# Minibinder design review: a NIPSNAP domain-containing protein

The target is a NIPSNAP domain-containing protein from Actinomycetes.

Target sequence: MLAELRTYTLTADGREPMLRQFEEVSRPIFADIGIVVHGPWLRSLKKGEVFVYVAEFDSPDDRDAKWAAFREHPDWVQAQAREAASGSPGPIAAMETVELSR

Starting binder sequence: QRLPRVRWSRRARRLYRRILRRIRAGEARSGSEVQQLVLQVVREDAREAKEEARERFEGEELAAALAAIAEEYAQMAIVLLDLFLHYHHHHHQ

Structure prediction before any mutation:
Amino acid sequence: MLAELRTYTLTADGREPMLRQFEEVSRPIFADIGIVVHGPWLRSLKKGEVFVYVAEFDSPDDRDAKWAAFREHPDWVQAQAREAASGSPGPIAAMETVELSR
Amino acid sequence: QRLPRVRWSRRARRLYRRILRRIRAGEARSGSEVQQLVLQVVREDAREAKEEARERFEGEELAAALAAIAEEYAQMAIVLLDLFLHYHHHHHQ
């Protein structure tokens, strides 16, 4: 079993858009593809708000295949395309991914 | 080898070449990074187009122009994402 800790530093107004995207777009896709997800959690820091979740996978190959499927998923592509077409800043200022294993 | 038969607008081709040049310069290497680069380039150009519309239009005309810009850029983003995700798969494995 392999896990990824995904940490997103949000823009100043990013909390609500990020939560909305996660719950309305990402989570249904996670369920469709079969990505087991824990969270999300939010932490307020002096430098800004941080959005965190954990994704579980059976192996490195399983992870790579499932993230590729996620990036290609029609609902994800459409949501990202619409967000970019708005021309407004997105909710994410930075991203870090850390692999965890037992 | 690419498979799309879509004829691109002049603007779509310009965005495509800009994204490709930046990939070749090493600004994105993973599939995730390529996706983010495509979205960033589209967002920047959409923002500029909308700002220009705000300088030229007001009221209902502005609303219509902004809606048309959003639709055009969303369609371009979908095509560009599809192209570069397939390009990355076929040319960078």
């Amino acid at each position: 079993m392999l896990a990824e800790l995904r940490t997103y530093t949000l823009t100043a107004d990013g909390r609500e858009p990020m939560l909305r995207q996660f719950e309305e777009v990402s989570r249904p896709i996670f369920a469709d593809i079969g990505i087991v997800v824990h969270g999300p959690w939010l932490r307020s820091l002096k430098k800004g708000e941080v959005f965190v979740y954990v994704a579980e996978f059976d192996s490195p190959d399983d992870r790579d295949a499932k993230w590729a499927a996620f990036r290609e998923h029609p609902d994800w592509v459409q949501a990202q395309a619409r967000e970019a077409a708005s021309g407004s800043p997105g909710p994410i200022a930075a991203m870090e991914t850390v692999e965890l294993s037992r | 080898q690419r498979l799309p038969r879509v004829r691109w607008s002049r603007r779509a081709r310009r965005l495509y070449r800009r994204i490709l040049r930046r990939i070749r310069a090493g600004e994105a290497r993973s599939g995730s990074e390529v996706q983010q680069l495509v979205l960033q380039v589209v967002r920047e150009d959409a923002r500029e187009a909308k700002e220009e519309a705000r300088e030229r239009f007001e009221g209902e005309e502005l609303a219509a122009a902004l809606a048309a810009i959003a639709e055009e850029y969303a369609q371009m983003a979908i095509v560009l994402l599809d192209l570069f995700l397939h390009y990355h798969h076929h040319h960078h494995q």

Every structure and every verdict on binding here is a computed prediction, not a measurement.

Step 1. Y73Q replaces a tyrosine on binder helix 3 that rests against target A85. Predicted binding is much weaker, so the starting design remains the template, the best design so far. Glutamine still reaches A85, which suggests that a polar side chain covers this small nonpolar spot less well than an aromatic ring.

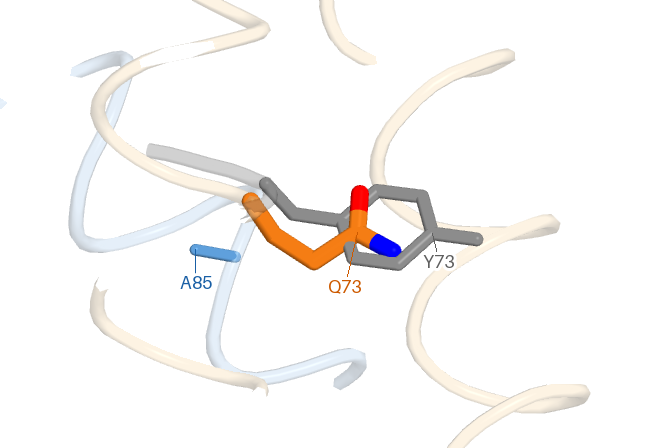
Y73Q beside target A85, with the old side chain in gray, the new one in orange and the target in blue. Only one of the repeated predictions is pictured each time, with dashes for its possible hydrogen bonds; the discussion ignores those that don't recur across predictions.

Step 2. Q35F and A46H both alter binder helix 2, where Q35 hydrogen-bonds to the backbone of target R71 and A46 sits against target A85. Together they are predicted to diminish binding sharply and are dropped. The variant cannot be placed reliably on the target. Phenylalanine cannot make that hydrogen bond and histidine may crowd A85, so either could be responsible.

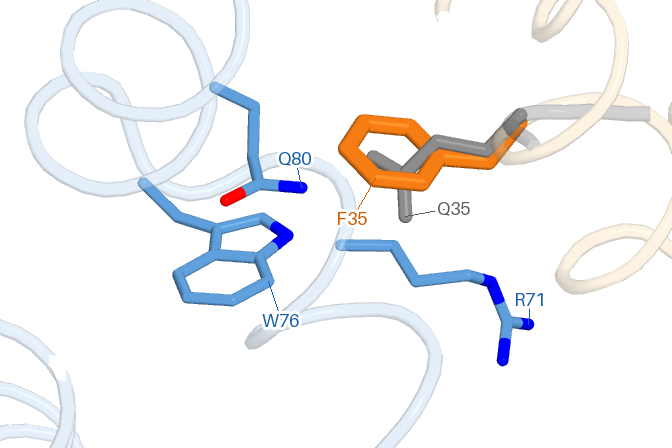
Q35F overlaid on the template's pose, near target R71, W76 and Q80.

Step 3. S9T changes a helix 1 residue with no consistent target contact, and A70S a helix 3 residue that grazes target A85. Predicted binding is stronger, and both mutations enter the template. Binder T9 still makes no lasting contact, while S70 brushes target A85 and S86. These faint contacts do not explain the gain, and neither mutation can be credited alone.

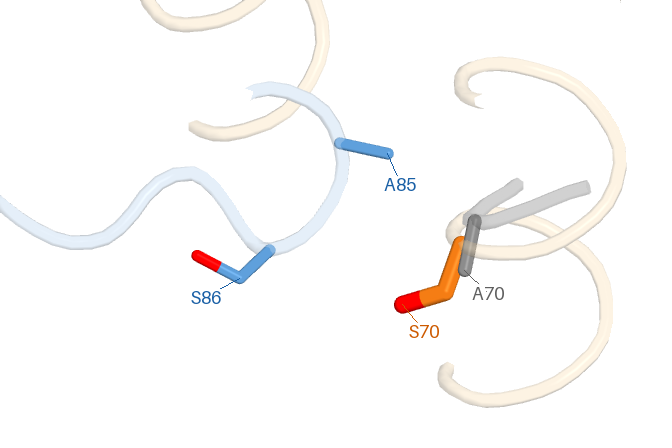
A70S with target A85 and S86.

Step 4. K50L replaces a helix 2 lysine that lies against target S86 and hydrogen-bonds to its backbone. The mutation is predicted to diminish binding and is not kept. Leucine only skims target A85, S86 and G87. Losing the lysine's hydrogen bond probably outweighs gains elsewhere, including a bond from binder Q35 to target W76.

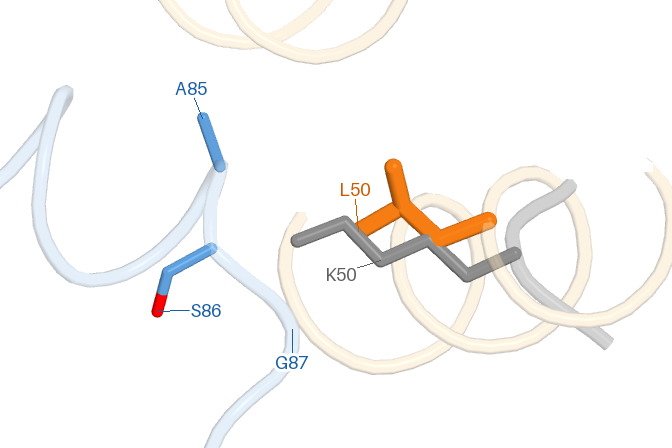
K50L with target A85, S86 and G87.

Step 5. A74I enlarges a helix 3 residue that touches target R82. Predicted binding is essentially unchanged, and the template keeps alanine. Isoleucine meets target A81, R82 and A85, and binder K50 adds a hydrogen bond to the A85 backbone. There seems to be room here, but little reward for filling it.

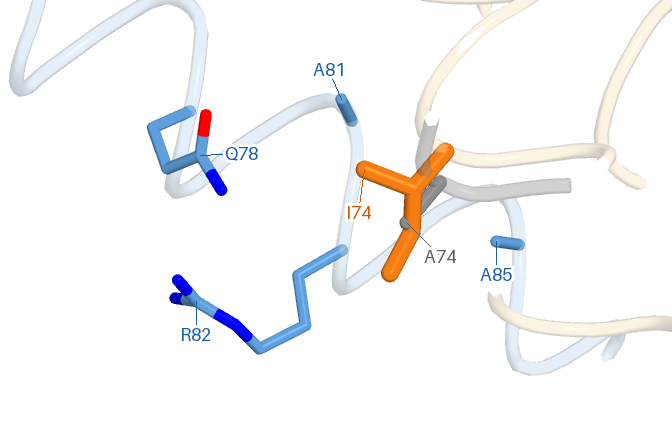
A74I among target Q78, A81, R82 and A85.

Step 6. A46M lengthens the helix 2 alanine that sits against target A85. Predicted binding is far weaker, and the template stands. No dependable bound arrangement emerges. As with histidine in step 2, the likely problem is a large side chain where the two helices approach closely.

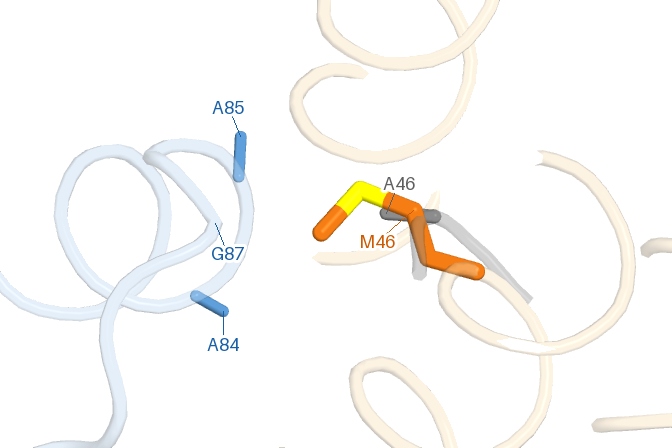
A46M with target A84, A85 and G87.

Step 7. Y87H alters a binder loop residue that has no regular partner on the target. Predicted binding stays about level, and the mutation is left out. Histidine finds no partner either. Binder Q35 loses its hydrogen bond to the target R71 backbone, apparently at little cost here.

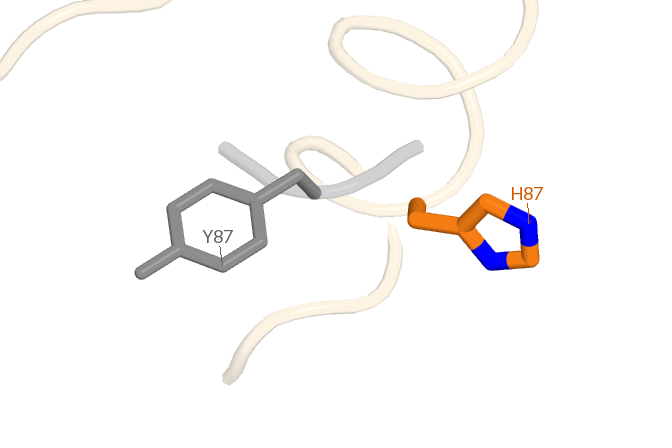
Y87H, with no target residue near enough to show.

Step 8. Q36F puts an aromatic ring on helix 2, where glutamine only brushes target Q80. This is predicted to boost binding, and F36 joins the template. The ring lies against I92 in a target loop and M95 in a target strand, and covering these hydrophobic side chains probably drives the gain. Hydrogen bonds also appear from binder S32 to target R6 and from binder Q35 to target W76.

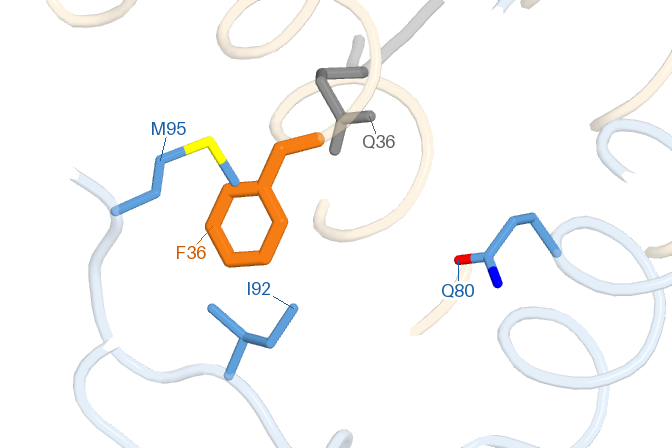
Q36F with target Q80, I92 and M95.

Step 9. G31E and F36D add acidic residues to helix 2, where G31 grazes target R71 and F36 covers target I92 and M95. With this pair, predicted binding is much weaker, so neither is kept. Binder E31 forms a salt bridge with target R71 but sits near the negative charge of target E72. Binder D36 holds no consistent contact, and the hydrogen bonds gained in step 8 vanish. Uncovering the hydrophobic patch is a likely cause, though repulsion may contribute.

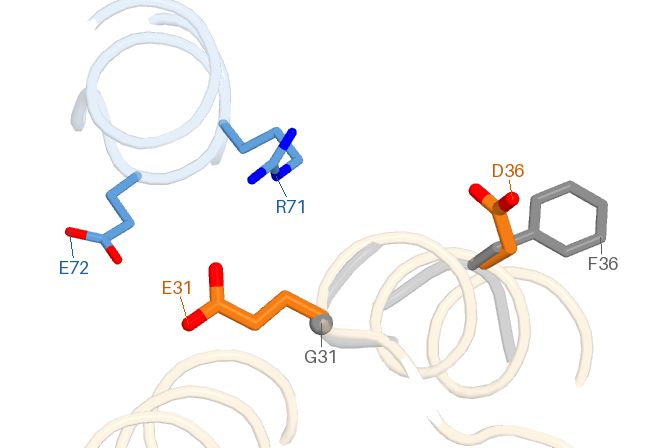
G31E and F36D with target R71 and E72, the template overlaid on the variant's pose.

Step 10. E33D shortens a helix 2 glutamate that leans on target M95. It is predicted to diminish binding greatly and is discarded. Aspartate loses that contact, and binder S32, F36 and L85 lose theirs with target R6, I92 and E72, respectively. Since the charge is the same, glutamate's reach or its greater preference for helices probably keeps this region seated.

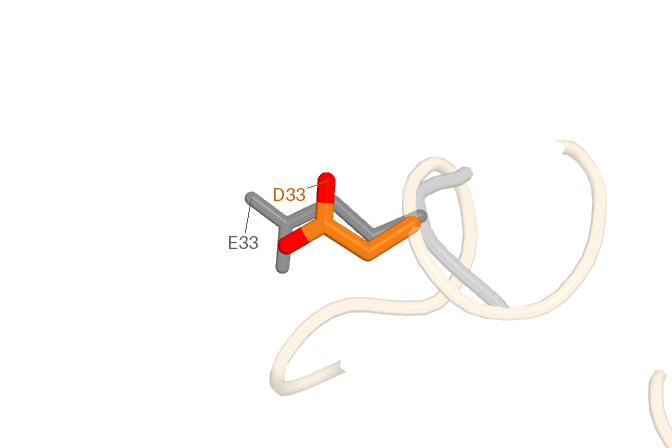
E33D, with the template overlaid on the variant's pose and no target residue near enough to show.

Step 11. Y73E puts a negative charge in place of the helix 3 ring that rests on target A85. Predicted binding is far weaker, and tyrosine stays. The binder's placement becomes uncertain. Taken with step 1, this suggests that the site needs the ring's broad nonpolar face, and burying a charge would add a further cost.

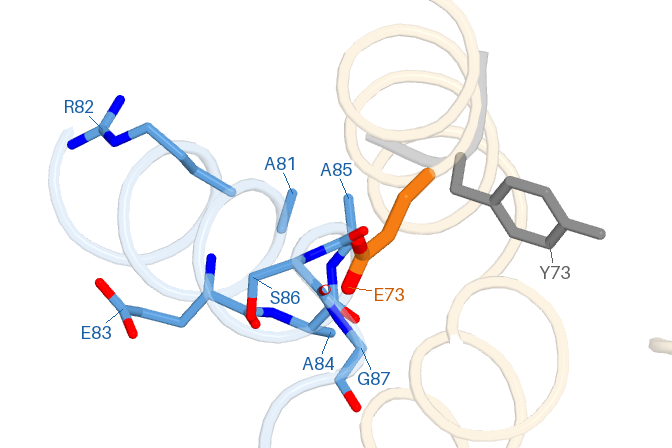
Y73E overlaid on the template's pose, beside target A81 through G87.

Step 12. L85N swaps in an amide for a helix 3 leucine that touches target R71 and E72. Predicted binding is stronger, making this variant the template. Binder N85 keeps the E72 contact and hydrogen-bonds to the R71 backbone. A small polar group plausibly suits this charged stretch of target helix better than a hydrophobic one.

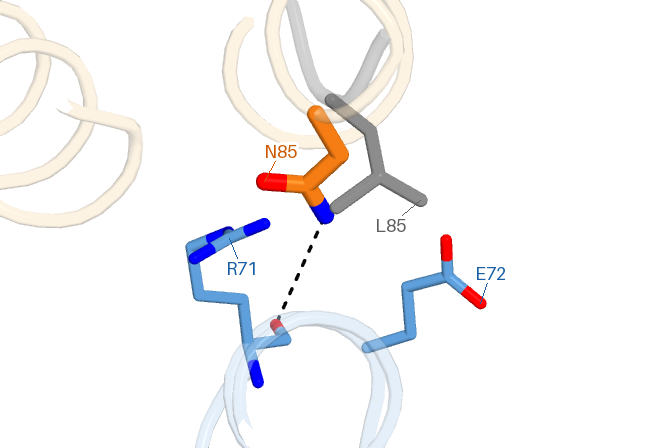
L85N with target R71 and E72.

Step 13. G31P places a rigid proline on helix 2, where glycine lightly touches target R71. Little changes in predicted binding, so the template keeps glycine. Proline sits more fully against R71, but binder E33 loses target M95 and binder R43 loses target P89. These shifts may cancel out.

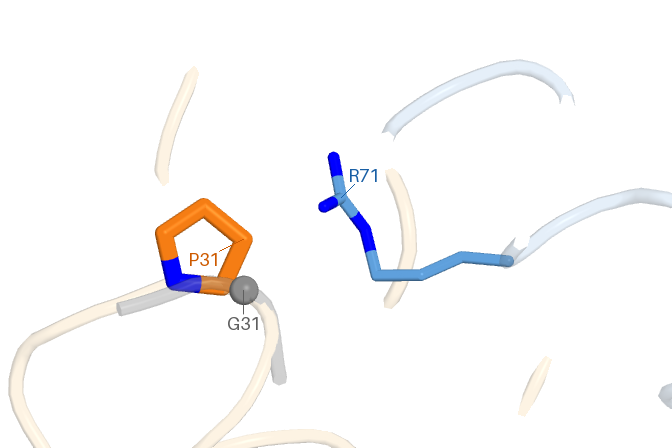
G31P beside target R71.

Step 14. R43F is combined with A74I. Binder R43, on helix 2, forms a salt bridge with target E83, hydrogen-bonds to the target S88 backbone and lies along target A84 and G87 through P89. Binder A74 now only skims target A81 and A85. The pair is predicted to diminish binding severely and is dropped. No reliable complex is modelled. Because A74I was neutral on an earlier template, the loss of arginine's polar contacts is the likelier cause.

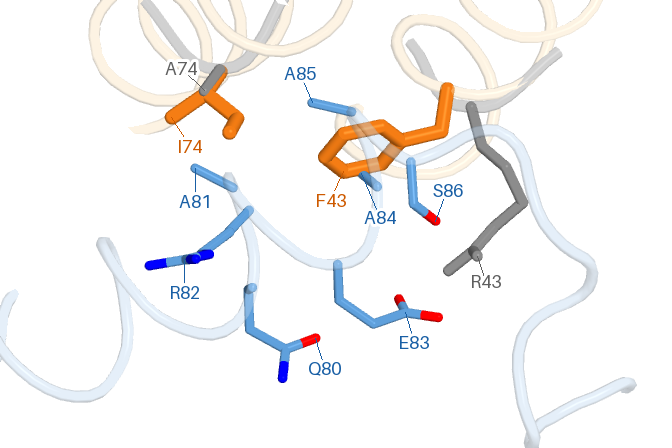
R43F and A74I overlaid on the template's pose, along target Q80 through S86.

Step 15. Q35V replaces the helix 2 glutamine that hydrogen-bonds to target W76 and the backbone of target R71. Predicted binding is weaker, and glutamine is retained. Valine touches both residues but bonds to neither, and binder N85 loses its hold on target R71 and E72. The glutamine amide appears to support a local polar network, which phenylalanine in step 2 could not supply either.

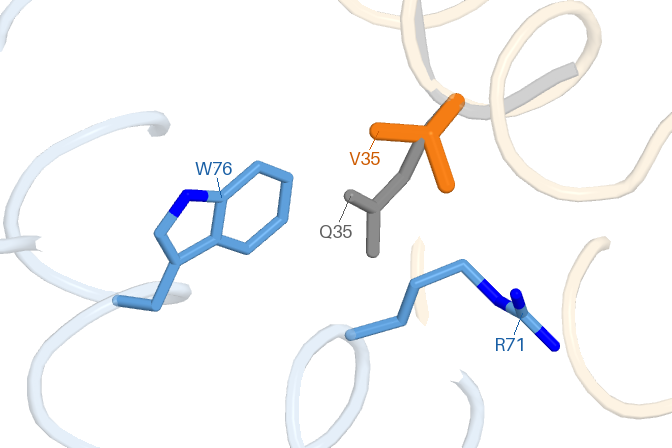
Q35V with target R71 and W76.

Step 16. R43M and K50N remove positive charges from helix 2. Binder R43 pairs with target E83 and bonds to the S88 backbone, while K50 bonds to the backbones of target A85 and S86. Much weaker predicted binding follows, leaving the template unchanged. The variant has no well-defined position on the target. Steps 4 and 14 suggest that both losses matter, though their shares cannot be separated.

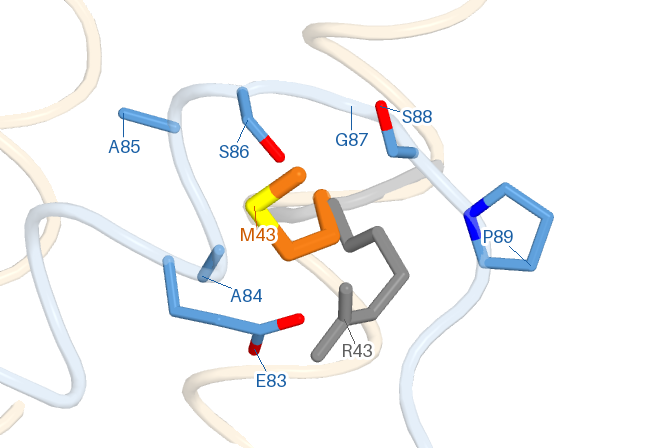
R43M overlaid on the template's pose, along target E83 through P89.

The best design overall is the template from step 12, carrying S9T, Q36F, A70S and L85N. Its interface is modelled with confidence, and its predicted binding is far stronger than that of the starting design.

Final binder sequence: QRLPRVRWTRRARRLYRRILRRIRAGEARSGSEVQFLVLQVVREDAREAKEEARERFEGEELAAALAAISEEYAQMAIVLLDLFNHYHHHHHQ

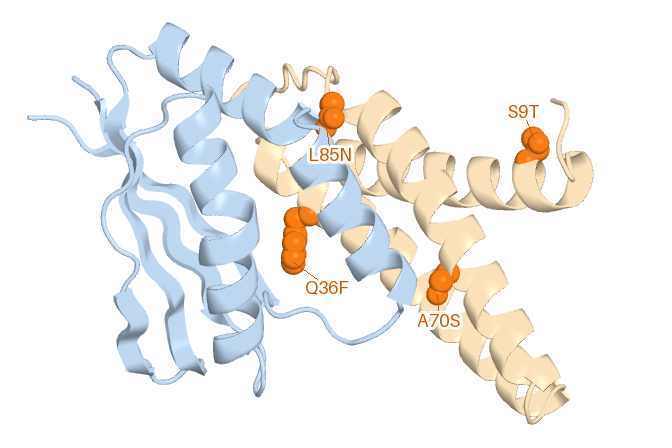
The final complex, with the target in pale blue, the binder in pale orange and the side chains changed by S9T, Q36F, A70S and L85N as orange spheres.

The predictions favor a binder whose helices 2 and 3 fit closely around target V77, A81, A84 and A85. Next to A85, that means a small alanine at binder position 46 and an aromatic tyrosine at 73. Binder L39, V42, A77, I78 and L81 complete this nonpolar face, though none was varied. Nearby, a hydrophobic ring at binder position 36 covers target I92 and M95, and glutamate at 33 reaches M95 where aspartate does not.

Around this core, the predictions favor polar side chains that bond to the target's backbone: the amides of binder Q35 and N85 at target R71, binder K50 at target A85 and S86, and binder R43 at target S88, along with its salt bridge to E83. They argue against bulk at position 46, glutamine or glutamate at 73, a shorter side chain at 33, acids at 31 and 36 together, and nonpolar replacements at 35, 43 or 50. Extra contact alone, as with binder I74 or P31, brings no predicted gain.